# Nanobody variants against a RelE/ParE family toxin

The target is a type II toxin-antitoxin system RelE/ParE family toxin from the Terrabacteria group.

Target sequence: MASYRVSVDRQARKEIRRLPGDMRQRVIRILRALEKKPRPHTGHLLDTAKAGIELDAGVDLYRIRMESWRIVYVIEDEWELITVPAIRKRPPYQYEDLEGLMGRV

Starting nanobody, numbered sequentially along the chain: QVQLQESGGGLVQPGGSLRLSCAASGFPIIRFPMYWVRQAPEKGLEWVSVIHAFSDITYYADSVKGRFTVSRDNAKNTLYLQMNSLKPEDAAQYYCAKDGSYRTNELVGVRGQGTQVTVSS

Computed backbone of the complex, before any changes:
Amino acid sequence: MASYRVSVDRQARKEIRRLPGDMRQRVIRILRALEKKPRPHTGHLLDTAKAGIELDAGVDLYRIRMESWRIVYVIEDEWELITVPAIRKRPPYQYEDLEGLMGRV
Amino acid sequence: QVQLQESGGGLVQPGGSLRLSCAASGFPIIRFPMYWVRQAPEKGLEWVSVIHAFSDITYYADSVKGRFTVSRDNAKNTLYLQMNSLKPEDAAQYYCAKDGSYRTNELVGVRGQGTQVTVSS
């Protein structure tokens, strides 16, 4: 069975630290569970084609809904790596916001 | 058209530094894991480093860890490799790459023409 490494990007770490205590613990449990099951049934593959975003064939962009929050994460199967670039509140969550955040805008 | 163009190579003495650049066009580099690889004469490709998609998370080959730093500037769509404390064994043609697996030391996918790094005593 594959076991994925979950890496939380610098920005997402700041967002997690600012969450209310119970929400913070819930995020930690969700991220730990992704190590064993990177594509849970509660997760949704983001429709990058609809957003006009081209990704590498080995790169999937997923989200998990957690009340008013979204855990956005990237799966790279070749590296058995999950990267968490953002934890976002609805709205204004958009793909462009994710790219801007990672591009240091 | 997807294109990658490496630059910044040259001749340097042991212990010196160089910064390589990889200008990308036709795609935004943040959406892809971006790689540096190198090839010395009469040797296969050697993976050097990666910066992962949508993140600042990086990995390095053990031979360069602590000496090399990969980074990108998404506004300029440019990947960089800062090479410090250069050694003769670092001399190689350096390539950046967009796609593919190179764990088998074979480059697959889009890459540039490379830039030569020479380390001379």
């Amino acid at each position: 069975m594959a076991s994925y490494r979950v890496s939380v990007d610098r920005q997402a770490r700041k967002e997690i630290r600012r969450l209310p205590g119970d929400m913070r613990q819930r995020v930690i449990r969700i991220l730990r569970a992704l190590e064993k099951k990177p594509r849970p049934h509660t997760g949704h593959l983001l429709d990058t084609a609809k957003a006009g975003i081209e990704l590498d064939a080995g790169v999937d962009l997923y989200r998990i809904r957690m009340e008013s929050w979204r855990i956005v994460y990237v799966i790279e199967d070749e590296w058995e790596l999950i990267t968490v670039p953002a934890i976002r509140k609805r709205p204004p969550y958009q793909y462009e916001d994710l790219e801007g955040l990672m591009g240091r805008v | 058209q997807v294109q990658l163009q490496e630059s910044g190579g040259g001749l340097v003495q042991p212990g010196g530094s160089l910064r390589l650049s990889c200008a990308a066009s036709g795609f935004p580099i943040i959406r892809f894991p971006m790689y540096w690889v190198r090839q010395a004469p009469e040797k296969g490709l050697e993976w050097v480093s990666v910066i992962h998609a949508f993140s600042d998370i990086t990995y390095y080959a053990d031979s360069v860890k602590g000496r090399f730093t990969v980074s990108r500037d998404n506004a300029k769509n440019t990947l960089y490799l800062q090479m410090n404390s250069l050694k003769p064994e670092d001399a190689a043609q350096y390539y950046c790459a967009k796609d593919g697996s190179y764990r088998t030391n074979e480059l697959v996918g889009v890459r540039g023409q490379g830039t030569q790094v020479t380390v001379s005593s």

All structures and binding effects here come from computed models of the complex, not from measurements.

## The CDR1 and CDR2 loops

What happens when R31V replaces an arginine in the binder's CDR1? The change is predicted to strengthen binding. The starting design has no reliably modelled position on the target, whereas this variant settles with Val31 against target Leu55 and Met102. A compact, nonpolar side chain probably suits that greasy patch better than a long, charged one. This variant becomes the template, the best design so far, on which each step builds until a better one replaces it.

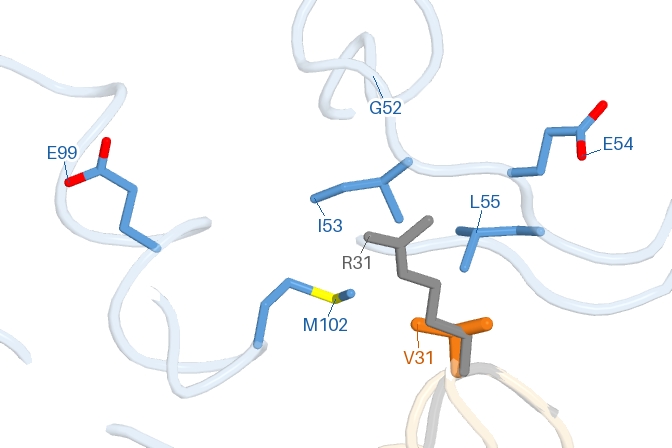
R31V is shown near target Ile53, Leu55 and Met102, with the old side chain gray, the new one orange and target residues blue. The close-ups each come from a single predicted structure, whose polar contacts are dashed; the text counts only contacts that most of the models share.

How does CDR2 respond to D56S with I57T? The pair is predicted to be strongly deleterious and is dropped. In the template, binder Asp56 makes a backbone hydrogen bond to target Asp9 despite their like charges, and binder Ile57 rests on target Ser7 and Thr83. The variant cannot be placed with confidence, so neither change can be singled out.

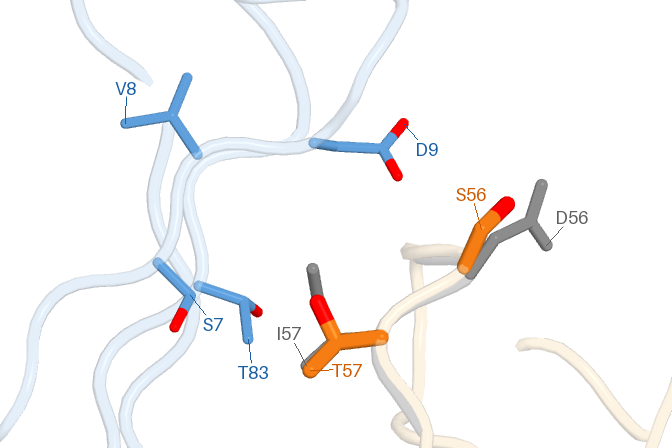
D56S and I57T are laid onto the earlier design's pose, beside target Ser7, Asp9 and Thr83.

What about P28G in CDR1 together with F54L in CDR2? This variant is predicted to bind far more weakly, and the template stays. Binder Pro28 had touched target Met102, while binder Phe54 lay among target Leu55, Val74, Leu101 and Met102. No dependable arrangement survives. Glycine may loosen the loop, or leucine may fit the hydrophobic pocket poorly.

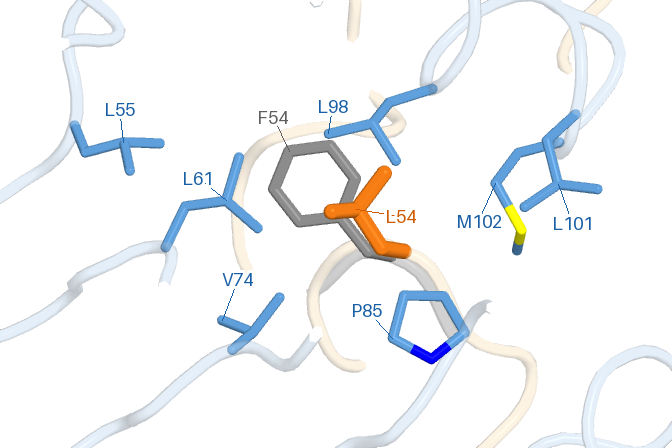
F54L is shown among target Leu55, Val74, Leu101 and Met102.

Suppose CDR2 becomes more polar, through A53S and I57E: what follows? Binding is predicted to weaken, so neither is kept. The template's Ala53 bonds through its backbone to target Glu76, and its Ile57 covers target Ser7 and Thr83, but the variant's docking is uncertain. Pressing a charged glutamate against that uncharged strand surface could be costly, though the serine may contribute.

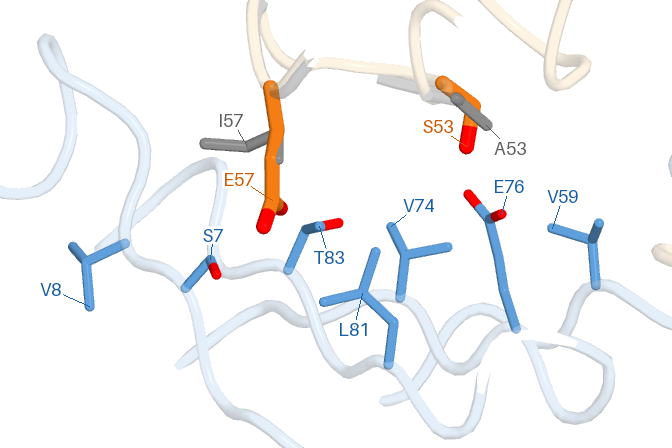
A53S and I57E are overlaid on the earlier pose, near target Ser7, Glu76 and Thr83.

Do F54V and D56K, both in CDR2, help or hurt? They are predicted to weaken binding greatly and are discarded. Lysine might seem a natural partner for target Asp9, but no trustworthy complex emerges to show such a pairing. Valine may also be too short for the pocket that binder Phe54 fills.

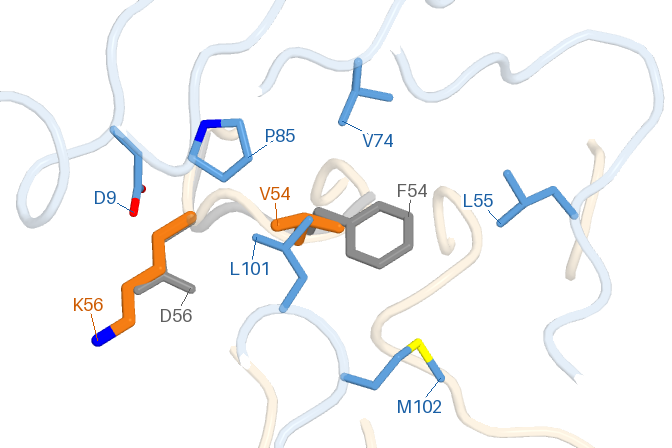
F54V and D56K are placed on the earlier pose, with target Asp9, Leu55, Val74 and Leu101.

## CDR3 and its neighboring loops

What do G100F and Y102H do in CDR3? Together they are predicted to be beneficial, and both enter the template. Binder Phe100 only grazes target Glu78, where glycine had no stable contact. Binder His102 keeps the tyrosine's contact with target Trp79, and both it and binder Arg103 gain backbone hydrogen bonds to target Glu78. Those bonds plausibly outweigh losses elsewhere, such as binder Phe54 parting from target Met102.

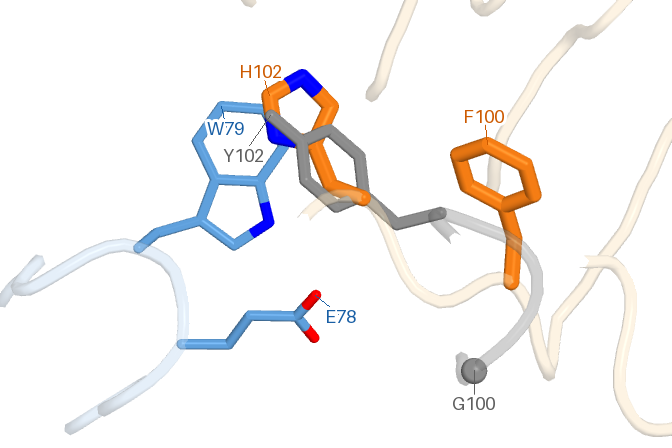
G100F and Y102H are shown beside target Glu78 and Trp79.

How do two added hydroxyls fare, F32Y in CDR1 and I57T in CDR2? The variant is predicted to bind more tightly and becomes the template. Binder Tyr32 stays against target Asp56 but gives up target Leu55. Binder Thr57 preserves the isoleucine's packing and adds a hydrogen bond to target Ser7, while binder Ser55 gains one to target Asp9. Threonine is evidently acceptable here, which casts suspicion on D56S in the earlier pairing.

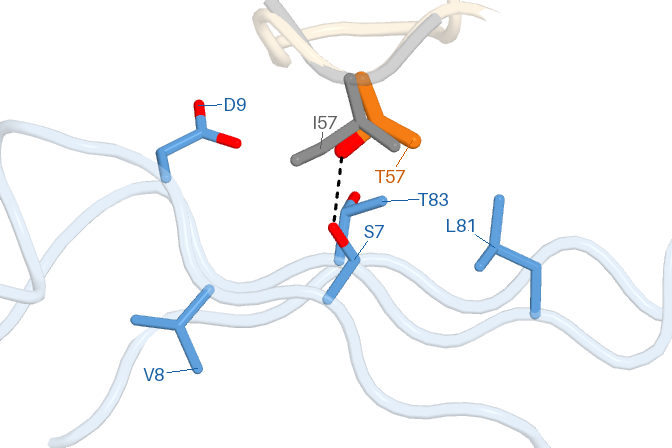
I57T is shown with target Ser7, Asp9 and Thr83.

What if P28T in CDR1 accompanies the CDR3 reversal H102Y? The effect is predicted to be neutral, and the template stands. Binder Thr28 only brushes target Met102, against which proline had packed. Binder Tyr102 matches histidine in touching target Trp79 and bonding through its backbone to target Glu78, so that bond does not require histidine.

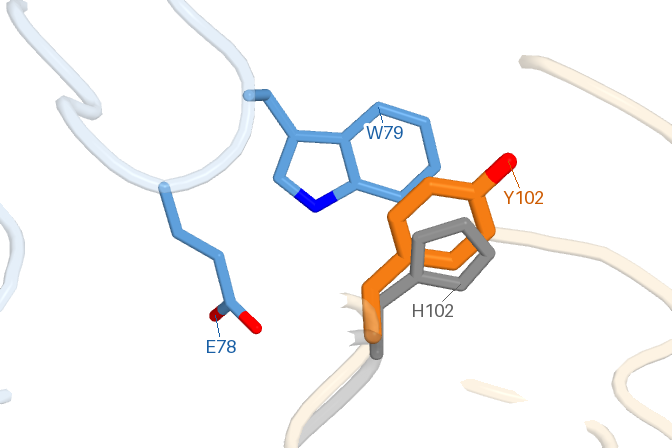
H102Y is shown next to target Glu78 and Trp79.

## Around the target's acidic residues

Where do V31I in CDR1 and H52Q in CDR2 lead? This design is predicted to bind far worse and is set aside. In the template, Val31 meets target Leu55 and Met102, while His52 hydrogen-bonds to target Glu76 and nestles against target Trp79 and Leu81. The variant has no convincing placement. Glutamine may fail to reproduce the ring's packing, or isoleucine may crowd its patch.

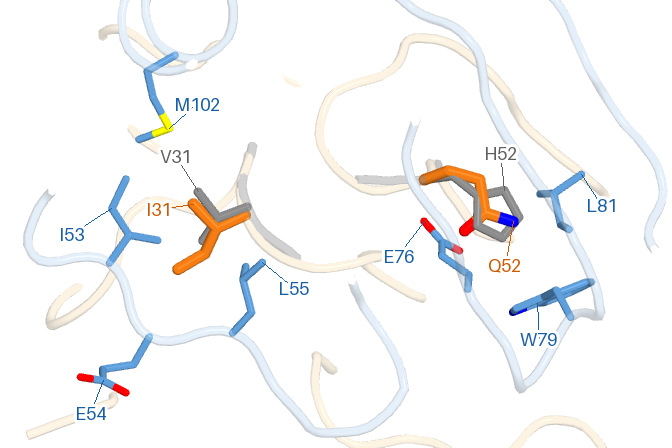
V31I and H52Q are shown with target Leu55, Glu76, Trp79, Leu81 and Met102.

What comes of the charge reversal D56R, paired in CDR2 with Y59H? The combination is predicted to be deleterious and is not carried forward. Binder Arg56 forms a salt bridge with target Asp9, but lacks the old backbone hydrogen bond and approaches the positive target Arg10. Binder His59 retains the tyrosine's hydrogen bond to target Arg5 and contact with Trp79, yet no longer packs against Arg5 or Leu81. A new salt bridge apparently need not repay what is disturbed around it.

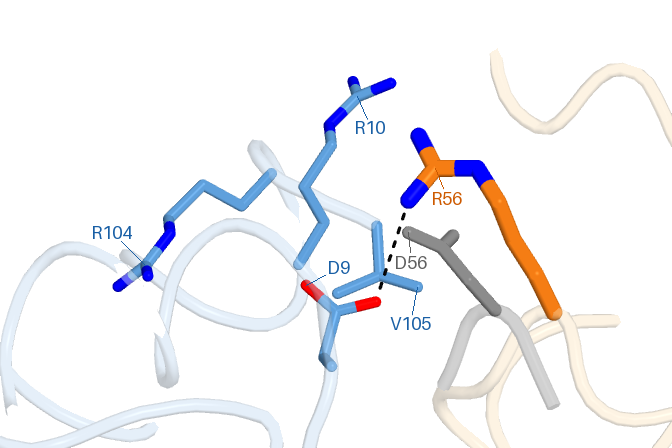
D56R is shown near target Asp9, Arg10, Arg104 and Val105.

What happens when CDR1 sheds two rings, through Y32S and Y35G? The variant is predicted to bind better and takes over as the template. Binder Ser32 hydrogen-bonds to target Asp56, which the tyrosine merely leaned on, while binder Gly35 gives up a hydrogen bond and packing with target Trp79. Elsewhere, binder Lys98 gains a salt bridge to target Asp56, binder His102 another hydrogen bond to target Glu78, and binder Val31 a contact with target Ile53. Less bulk may let the loops settle more favorably.

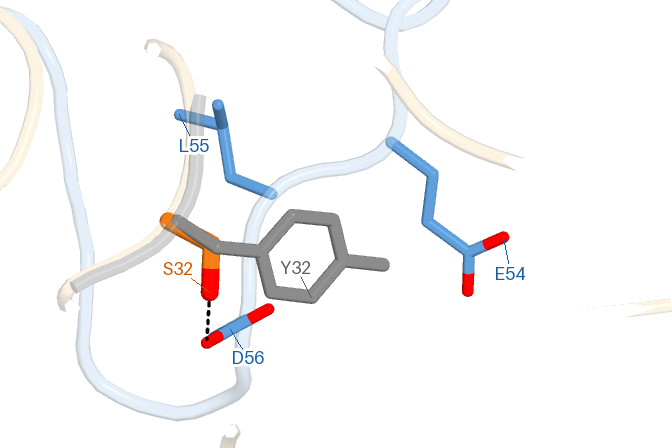
Y32S is shown beside target Glu54, Leu55 and Asp56.

How does F54I in CDR2 fare alongside F100H in CDR3? Predicted binding is essentially unchanged, so the template remains. Binder Ile54 occupies the phenylalanine's pocket, trading target Leu98 for Met102, and binder His100 hydrogen-bonds to target Asp56 instead of skimming Glu78. Binder Pro28 and Val31, however, lose target Met102, so gains and losses may cancel.

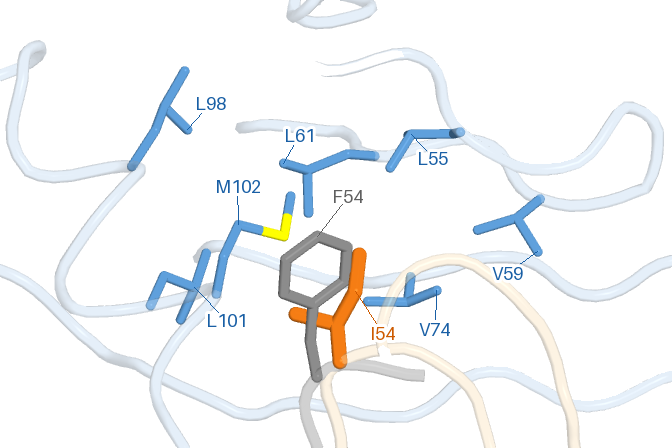
F54I is shown among target Leu55, Val74, Leu98, Leu101 and Met102.

And if S32Y alone restores a CDR1 tyrosine? It is predicted to weaken binding, and serine stays. Binder Tyr32 lies against target Leu55 and Asp56 and bonds to the backbone of target Glu54, but the serine's hydrogen bond to Asp56 disappears. Binder Val31 also loses target Ile53, and binder His102 loses a bond to target Glu78. This step isolates position 32, where a small hydrogen-bond donor seems to serve better than broader contact.

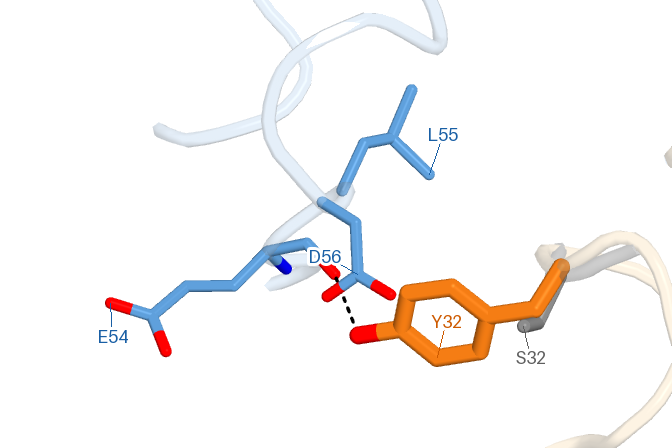
S32Y is shown against target Glu54, Leu55 and Asp56.

## CDR2 and the target's strands

What do neighboring tyrosines, F54Y and S55Y, do in CDR2? They are predicted to be highly deleterious and are left out. The template's Phe54 sits among target leucines and Val74, with its Ser55 against target Thr83; the variant finds no well-defined position. A hydroxyl in the nonpolar pocket and a bulky ring in the serine's place are both plausible causes.

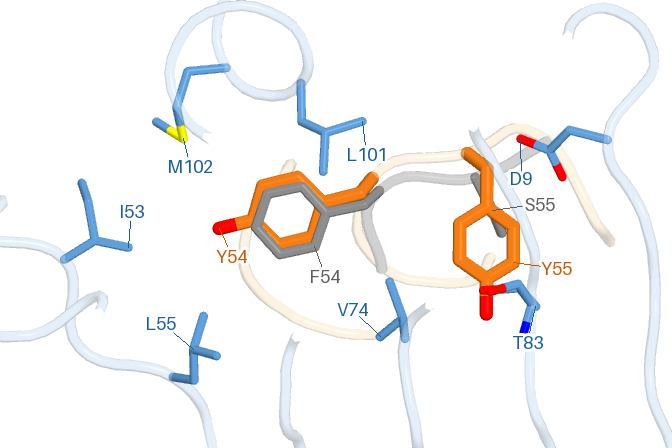
F54Y and S55Y are superimposed on the earlier pose, near target Leu55, Val74, Thr83 and Leu101.

How does the same loop take H52P with T57I? The result is predicted to bind much more weakly, leaving the template as it is. Binder Pro52 touches only target Leu81, losing the histidine's hold on target Glu76 and Trp79. Binder Ile57 contacts target Arg5, Ser7 and Leu81 but cannot make the threonine's hydrogen bond. The backbone bond from binder Asp56 to target Asp9 also goes, suggesting a broad loss of polar anchoring.

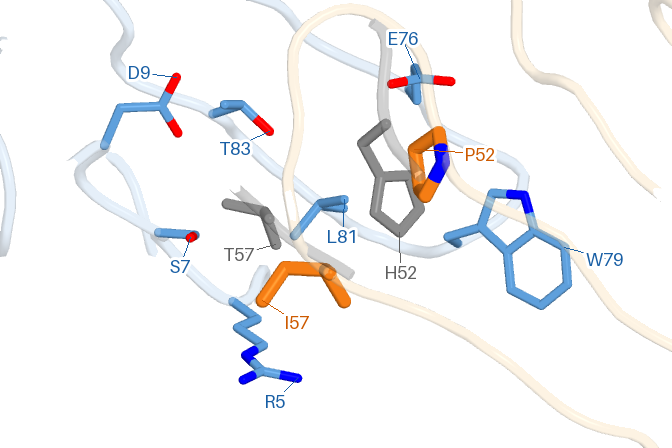
H52P and T57I are shown with target Ser7, Glu76, Trp79 and Leu81.

What should we expect from P28L in CDR1 with A53S in CDR2? The variant is predicted to bind worse and is not retained. Binder Leu28 touches target Met102 as proline did, and binder Ser53 adds a side-chain hydrogen bond to target Glu76 while keeping the backbone one. Binder Arg103 loses its bond to the backbone of target Glu78, but the contacts do not clearly explain the outcome.

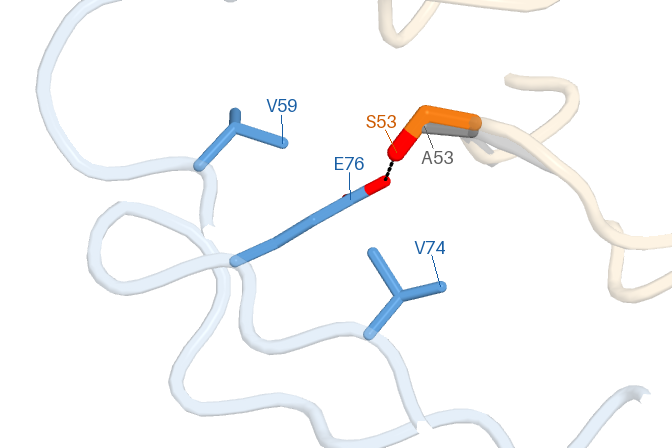
A53S is shown near target Val59, Val74 and Glu76.

What about A53L and Y59V, both in CDR2? They are predicted to weaken binding, so the template holds. Binder Leu53 reaches target Val59, Val74 and Glu76 but lacks the alanine's backbone bond, while binder Val59 still touches target Trp79. Binder Phe54 loses target Leu55, and binder Thr57 its packing with target Ser7, as though the larger leucine displaces the loop.

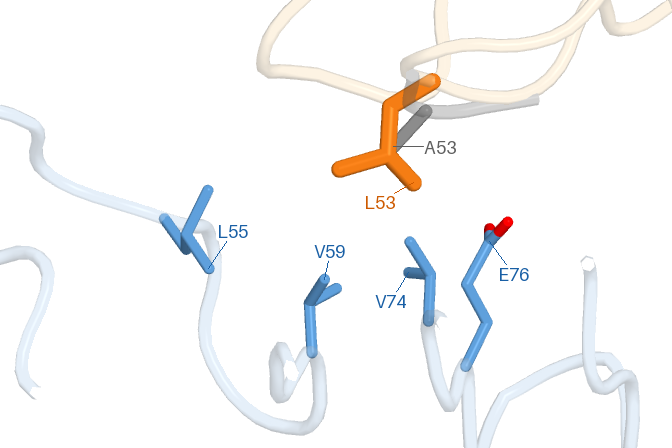
A53L is shown among target Leu55, Val59, Val74 and Glu76.

## CDR3 and the polar contacts

What follows when D99N removes a negative charge from CDR3? The change is predicted to be neutral and is not adopted. Binder Asn99 still rests on target Asp56, now without the like charge, but binder His102 loses its packing with target Glu78 and binder Arg103 a backbone bond to it. Any relief from repulsion may be offset by these losses.

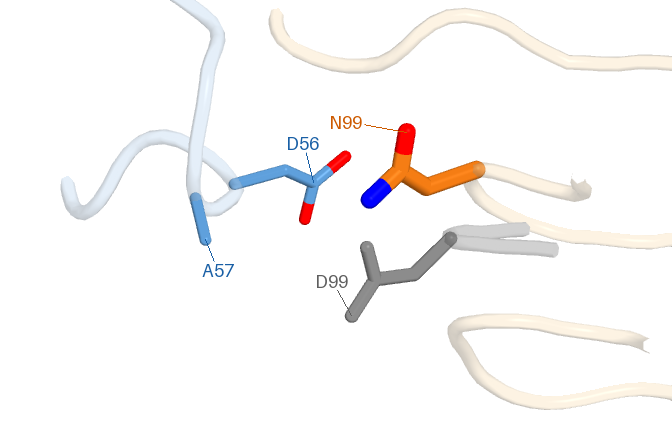
D99N is shown beside target Asp56 and Ala57.

How do S55Y in CDR2 and H102K in CDR3 combine? The design is predicted to bind far worse, and the template is kept. Binder Ser55 had sat against target Thr83, and binder His102 had engaged target Glu78 and Trp79; now the complex cannot be modelled reliably. Both variants carrying Tyr55 fare badly, which suggests crowding, although neither tests it alone.

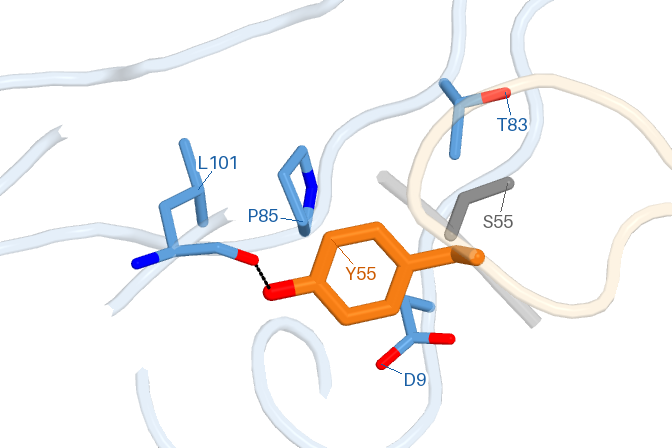
S55Y is shown near target Asp9, Thr83, Pro85 and Leu101.

## The whole interface

The best design of the series carries R31V, F32S, Y35G, I57T, G100F and Y102H. It has a confidently modelled interface and is predicted to bind far better than the start.

Its sequence: QVQLQESGGGLVQPGGSLRLSCAASGFPIIVSPMGWVRQAPEKGLEWVSVIHAFSDTTYYADSVKGRFTVSRDNAKNTLYLQMNSLKPEDAAQYYCAKDFSHRTNELVGVRGQGTQVTVSS

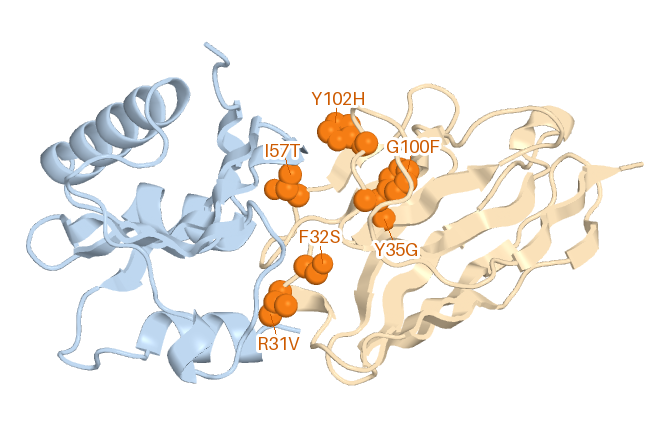
The whole final complex is shown with the target pale blue, the binder pale orange and side chains that differ from the start as orange spheres.

So what does this target want from a binder? At its hydrophobic patch, the predictions favor nonpolar side chains: binder Val31 against target Ile53 and Met102, and binder Phe54 among target Leu55, Val74, Leu98 and Leu101. Isoleucine at 54 is tolerated in the one pairing tried.

Along the target's strands, they favor binder His52 and a small Ala53 at target Glu76, a small Ser55 at target Thr83, and Thr57 at target Ser7, with binder Asp56 keeping its backbone bond to target Asp9. The other acidic sites take hydrogen-bond donors and positive charges: binder Ser32 and Lys98 at target Asp56, and binder Ser101, His102 and Arg103 at target Glu78, with the arginine also bridging to target Glu80.

Single changes argue against arginine at binder position 31 and tyrosine at 32. Paired changes suggest, less firmly, avoiding replacement of binder His52 or Asp56, larger residues at 53 or 55, leucine, valine or tyrosine at 54, and glutamate at 57.